# Designing a nanobody against a putative antibiotic synthesis protein from Sodalis praecaptivus

Target sequence: MTADYIRKLIYKIACDTTGEAVEMINASGRLTIPARDAIEFMVRLEALLDCSLGWTRYQPLTISVDELTDIVHRAYHARASAGKAFFSYHP

Starting nanobody, numbered sequentially: QVQLQESGGGSVQPGGSLTLSCAASGYTFSELYRGWFRQAPGKENEGVAAISTDGGETTYADSVKGRFTISRDNAKDTVYLRMNSLKPEDTAIYYCASLVYNSETGEDEMYWGQGTQVTVSS

All structures and binding outcomes here are computed predictions, not measurements.

## R34M

Q: The starting nanobody has no reliable pose, so CDR1's Arg34 has no assignable contacts. What does uncharged methionine do here?

A: It is predicted to impair binding. The pose remains uncertain, leaving no contacts to explain why.

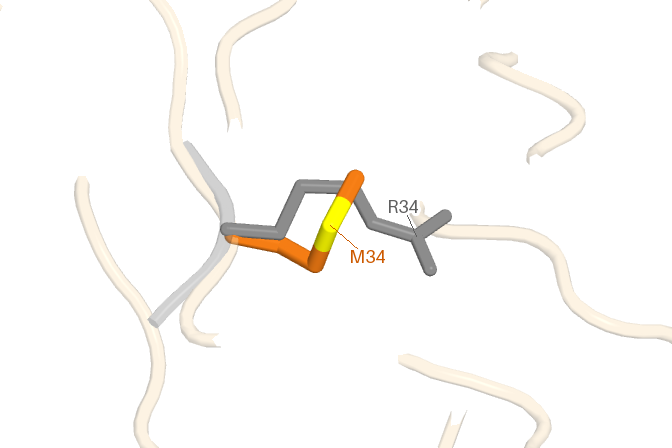
R34M, old binder overlaid on the new pose, with no target residue near enough to draw; close-ups show old side chains gray, new ones orange and target residues blue. Dashes in these pictures mark polar contacts in a single prediction; the discussion ignores those that don't recur across predictions.

## R34M/T59W

Q: What if that methionine comes with tryptophan at CDR2's Thr59, whose contacts are also unknown?

A: The pair is also predicted to impair binding. Again no dependable pose offers a reason.

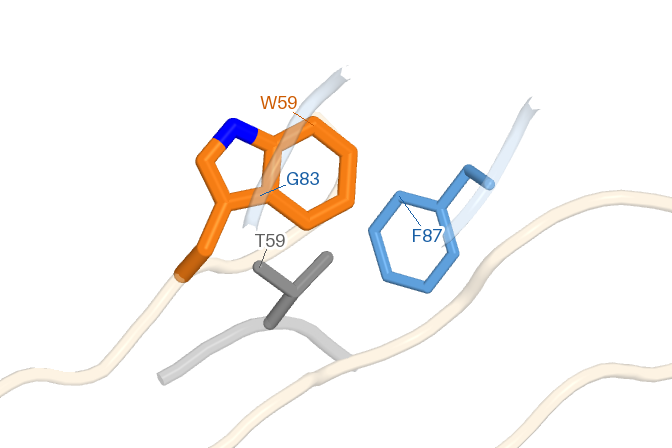
T59W with target Gly83 and Phe87.

## L99H/D108S

Q: In CDR3, neither Leu99 nor Asp108 has an established partner. How do histidine and serine fare?

A: They are predicted to impair binding, and the binder's placement stays unresolved.

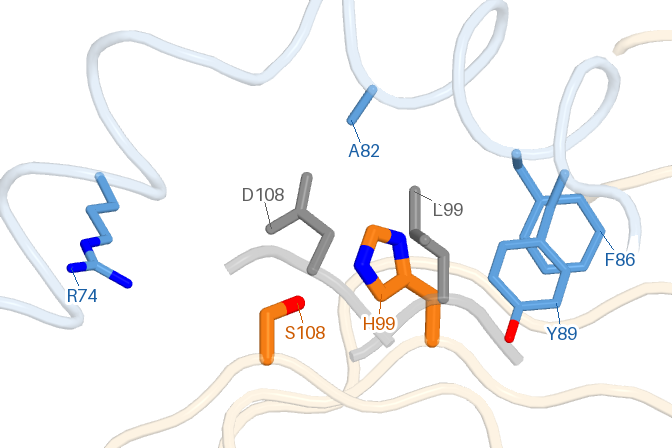
L99H/D108S with target Arg74, Ala82, Phe86 and Tyr89.

## Y33A

Q: CDR1's Tyr33 likewise has no known contacts. What happens when it shrinks to alanine?

A: This change is predicted to improve binding greatly, and is kept. A credible pose appears, with Ala33 against target Ala82 and Phe86. Tyrosine was probably too bulky to let this helix approach.

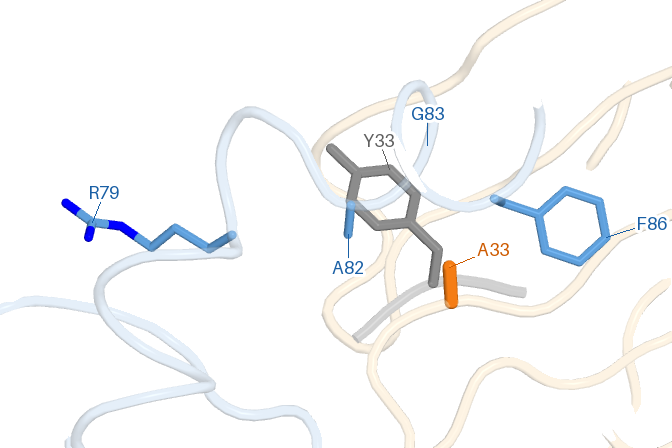
Y33A with target Arg79, Ala82, Gly83 and Phe86.

## T53I

Q: CDR2's Thr53 rests on target Gly54. Does isoleucine make a difference?

A: Predicted binding is essentially unchanged, so Y33A remains the best design so far. Isoleucine meets the same glycine, suggesting that threonine's hydroxyl matters little.

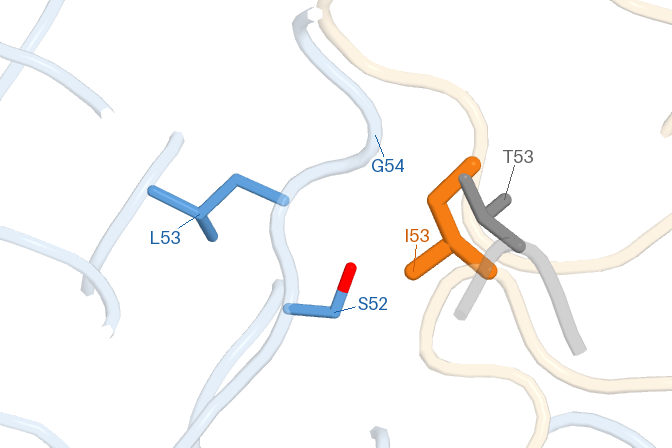
T53I with target Ser52, Leu53 and Gly54.

## D54A/G106R

Q: CDR2's Asp54 lies against target Ser52, while CDR3's Gly106 has no steady partner. What follows from alanine and arginine, respectively?

A: Together they are predicted to improve binding, and both are carried forward. Ala54 meets target Leu53 and Ala75, while Arg106 only grazes target Asp70. Binder Ser52 and Gly55 gain hydrogen bonds to the backbones of target Arg79 and Ser52, respectively, while binder Glu57 loses those to Ala82 and Gly83. Removing a charge beside nonpolar residues may let CDR2 settle, though neither change is tested alone.

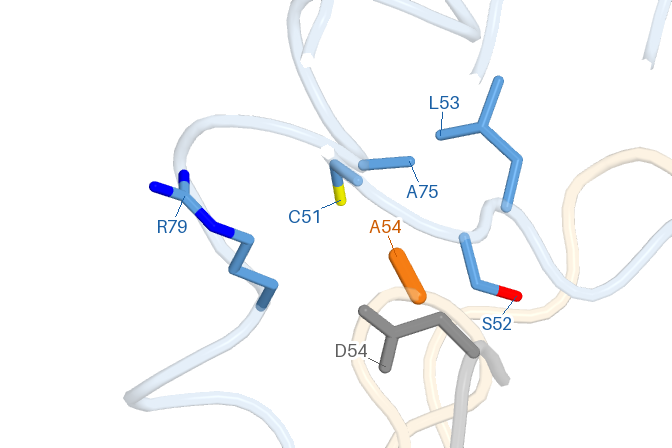
D54A, old binder overlaid on the new pose, with target Ser52, Leu53, Ala75 and Arg79.

## S52D/A97G

Q: CDR2's Ser52 hydrogen-bonds to the backbone of target Arg79, and CDR3's Ala97 touches target Phe86. What about aspartate and glycine, respectively?

A: This mutant is predicted to impair binding. Asp52 bonds instead to the backbone at target Ala82 and Gly83, and Gly97 hardly reaches Phe86. Binder Ala54 and Gly55 lose their recently gained contacts, so a displaced CDR2, thinner packing or both may be responsible.

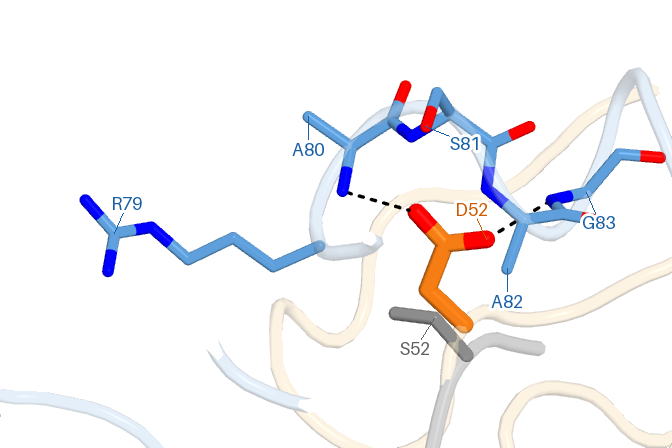
S52D with target Arg79, Ala82 and Gly83.

## A54Y

Q: Binder Ala54 sits against target Leu53 and Ala75. How does tyrosine compare?

A: Tyrosine is predicted to impair binding, although it keeps both contacts and adds target Cys51. The contacts don't explain this; perhaps the ring crowds a spot suited to a methyl group.

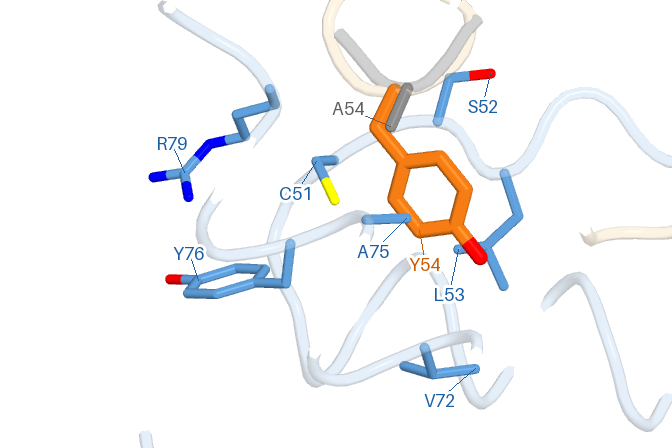
A54Y with target Cys51, Leu53 and Ala75.

## S30D/Y101W

Q: CDR1's Ser30 touches target Ile71. CDR3's Tyr101 hydrogen-bonds to target Asp70 and lies along Ile71 and Arg74. What do aspartate at 30 and tryptophan at 101 do?

A: They are predicted to impair binding severely, and the pose becomes unreliable. A charge beside isoleucine or the loss of tyrosine's hydroxyl could each contribute.

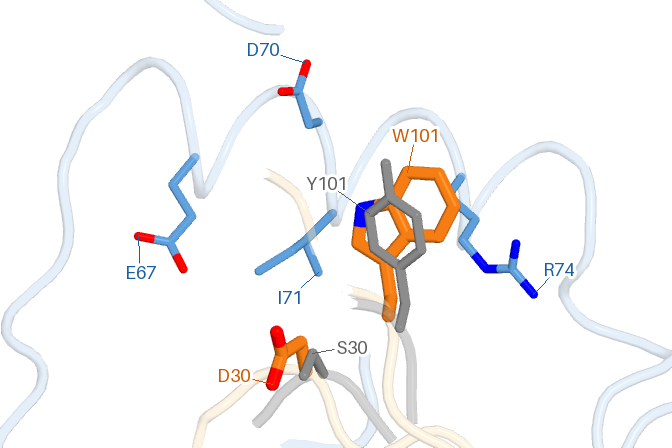
S30D/Y101W with target Glu67, Asp70, Ile71 and Arg74.

## F29S/S98H

Q: CDR1's Phe29 nestles among target Met42, Trp55, Leu61, Ile63, Leu68 and Ile71; CDR3's Ser98 brushes target Phe86. What if they become serine and histidine, respectively?

A: Predicted binding holds about level, and neither change is kept. Ser29 retains only target Trp55, adding a hydrogen bond through its backbone, while His98 still just brushes Phe86. Binder Ala50 gains target Gly83. These contacts don't readily explain why losing so much hydrophobic packing is tolerated.

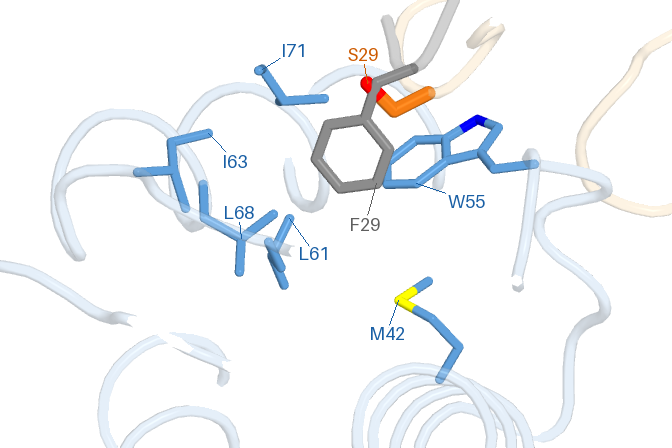
F29S with target Met42, Trp55, Leu61, Ile63, Leu68 and Ile71.

## Y101K

Q: Binder Tyr101 contacts target Asp70, Ile71 and Arg74. Can lysine take its place?

A: Lysine is predicted to impair binding sharply, leaving no trustworthy pose. It could pair with Asp70, but brings positive charge near Arg74 and lacks a ring. With the tryptophan mutant, this suggests that the site suits tyrosine's particular shape and hydroxyl.

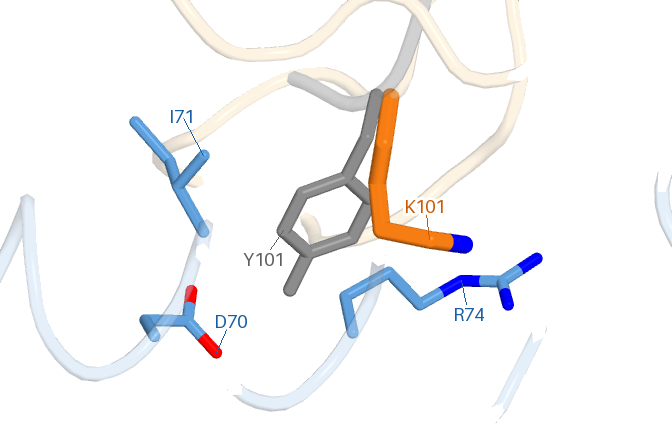
Y101K, overlaid on the earlier design's pose, with target Asp70, Ile71 and Arg74.

## F29V/G35F

Q: In CDR1, Phe29 occupies the hydrophobic patch around target Trp55, and Gly35 scarcely meets target Phe86. How do valine at 29 and phenylalanine at 35 fare?

A: The combination is predicted to impair binding. Val29 reaches only target Trp55 and Ile71. Phe35 meets target Ala85 and Phe86, but binder Ala33 loses Phe86, and binder Ala50 and Thr59 lose Phe87. Since serine at 29 was tolerated in another pair, crowding by Phe35 is a plausible, unproven cause.

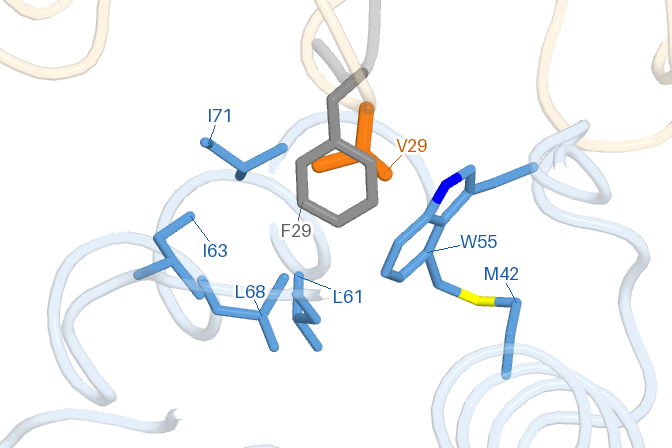
F29V with target Met42, Trp55, Leu61, Ile63, Leu68 and Ile71.

## T53I with Ala54 and Arg106 present

Q: Binder Thr53 still touches target Gly54. Does isoleucine behave differently beside Ala54?

A: Again predicted binding barely moves, and threonine stays. Ile53 keeps the same partner, while binder Phe29 loses target Leu68 and Ile71. The extra hydrocarbon apparently finds nothing new to cover.

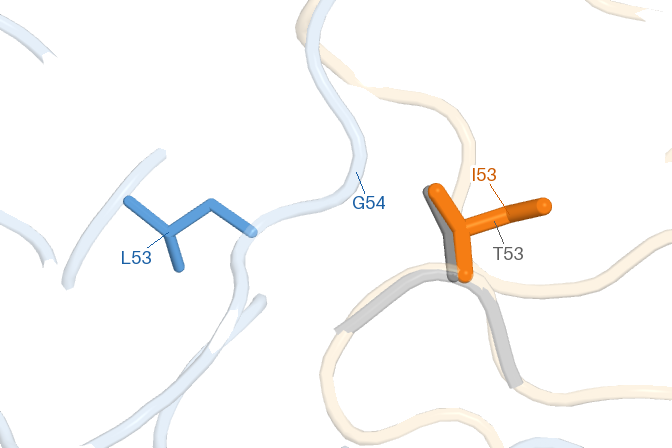
T53I with target Leu53 and Gly54.

## D108P

Q: CDR3's Asp108 forms a salt bridge with target Arg74 and, through its backbone, a hydrogen bond to target Tyr89. What does proline do?

A: Proline is predicted to impair binding greatly, and no reliable pose remains. It removes both the charge and the backbone NH while restricting the loop, any of which could matter.

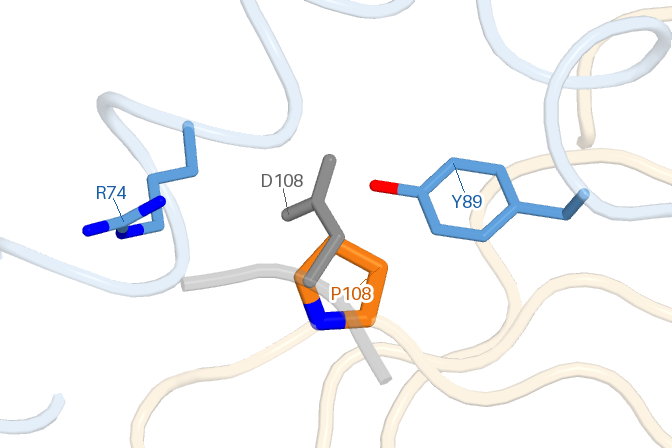
D108P with target Arg74 and Tyr89.

## L32Y/A50F

Q: CDR1's Leu32 lies on target Arg74 and Ala75, and CDR2's Ala50 on target Phe86 and Phe87. What happens with tyrosine and phenylalanine, respectively?

A: These rings are predicted to impair binding badly, and the pose turns uncertain. Either may be too large to fit against the target's helices.

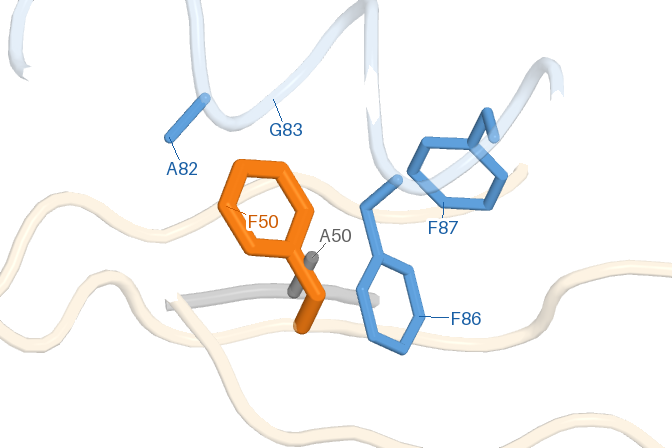
A50F with target Ala82, Gly83, Phe86 and Phe87.

## A97V/M110W

Q: In CDR3, Ala97 touches target Phe86, and Met110 touches target Phe86 and Tyr89. How do valine and tryptophan, respectively, compare?

A: The pair is predicted to improve binding and becomes the best design so far. Val97 keeps Phe86, while Trp110 spans target Ala85, Phe86 and Tyr89. Binder Trp112 also gains Tyr89, as neighbouring contacts shift. Fuller hydrophobic cover of these rings probably helps, though the credit cannot be divided.

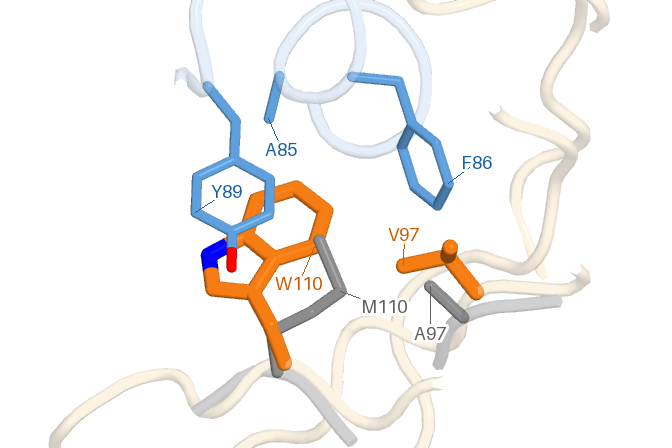
A97V/M110W with target Ala85, Phe86 and Tyr89.

## L99F

Q: CDR3's Leu99 only skims target Ala82, Ala85 and Phe86. What does phenylalanine do here?

A: It is predicted to impair binding drastically, with no dependable pose. Light contact need not mean spare room: the rigid ring may disrupt the fit, which could also apply to histidine earlier.

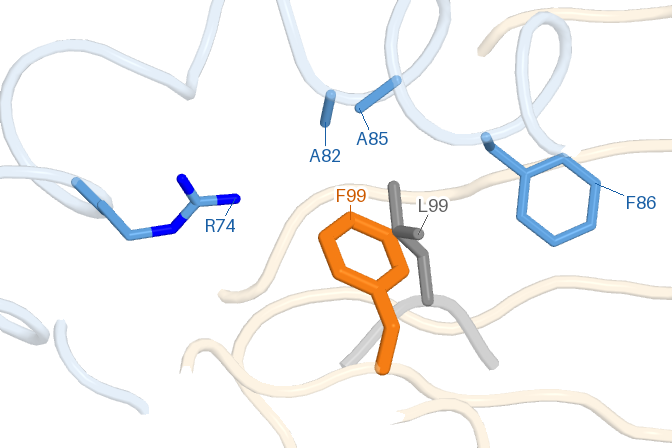
L99F with target Arg74, Ala82, Ala85 and Phe86.

## What this target wants from a binder

The best design overall, Y33A/D54A/A97V/G106R/M110W, has a confidently modelled interface and is predicted to bind far better than the start.

Final sequence: QVQLQESGGGSVQPGGSLTLSCAASGYTFSELARGWFRQAPGKENEGVAAISTAGGETTYADSVKGRFTISRDNAKDTVYLRMNSLKPEDTAIYYCVSLVYNSETREDEWYWGQGTQVTVSS

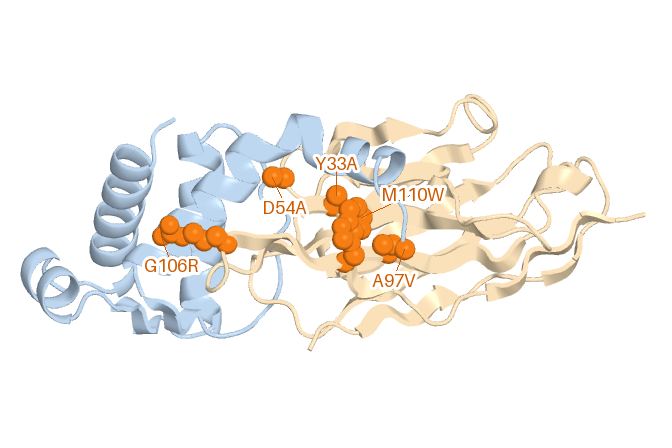
The final complex, target pale blue and binder pale orange, with side chains that differ from the start as orange spheres.

The predictions favor nonpolar cover around target Phe86 and Tyr89, from binder Phe37, Val97, Trp110 and Trp112, with small residues nearby. Alanine at binder position 33 gives the clearest single gain. Ala50 and Ala54 also lie close against the target, and Ser52 and Gly55 hydrogen-bond to its backbone.

At target Asp70 and Arg74, the predictions favor binder Tyr101 for its ring and hydroxyl, and Asp108 for its salt bridge. Binder Phe29 covers the Trp55 patch, but may be replaceable, and position 53 accepts threonine or isoleucine.

Avoid aromatic rings at binder positions 33, 54 and 99, lysine at 101 and proline at 108. Rings at 32, 35 and 50 are suspect too, though tested only in pairs.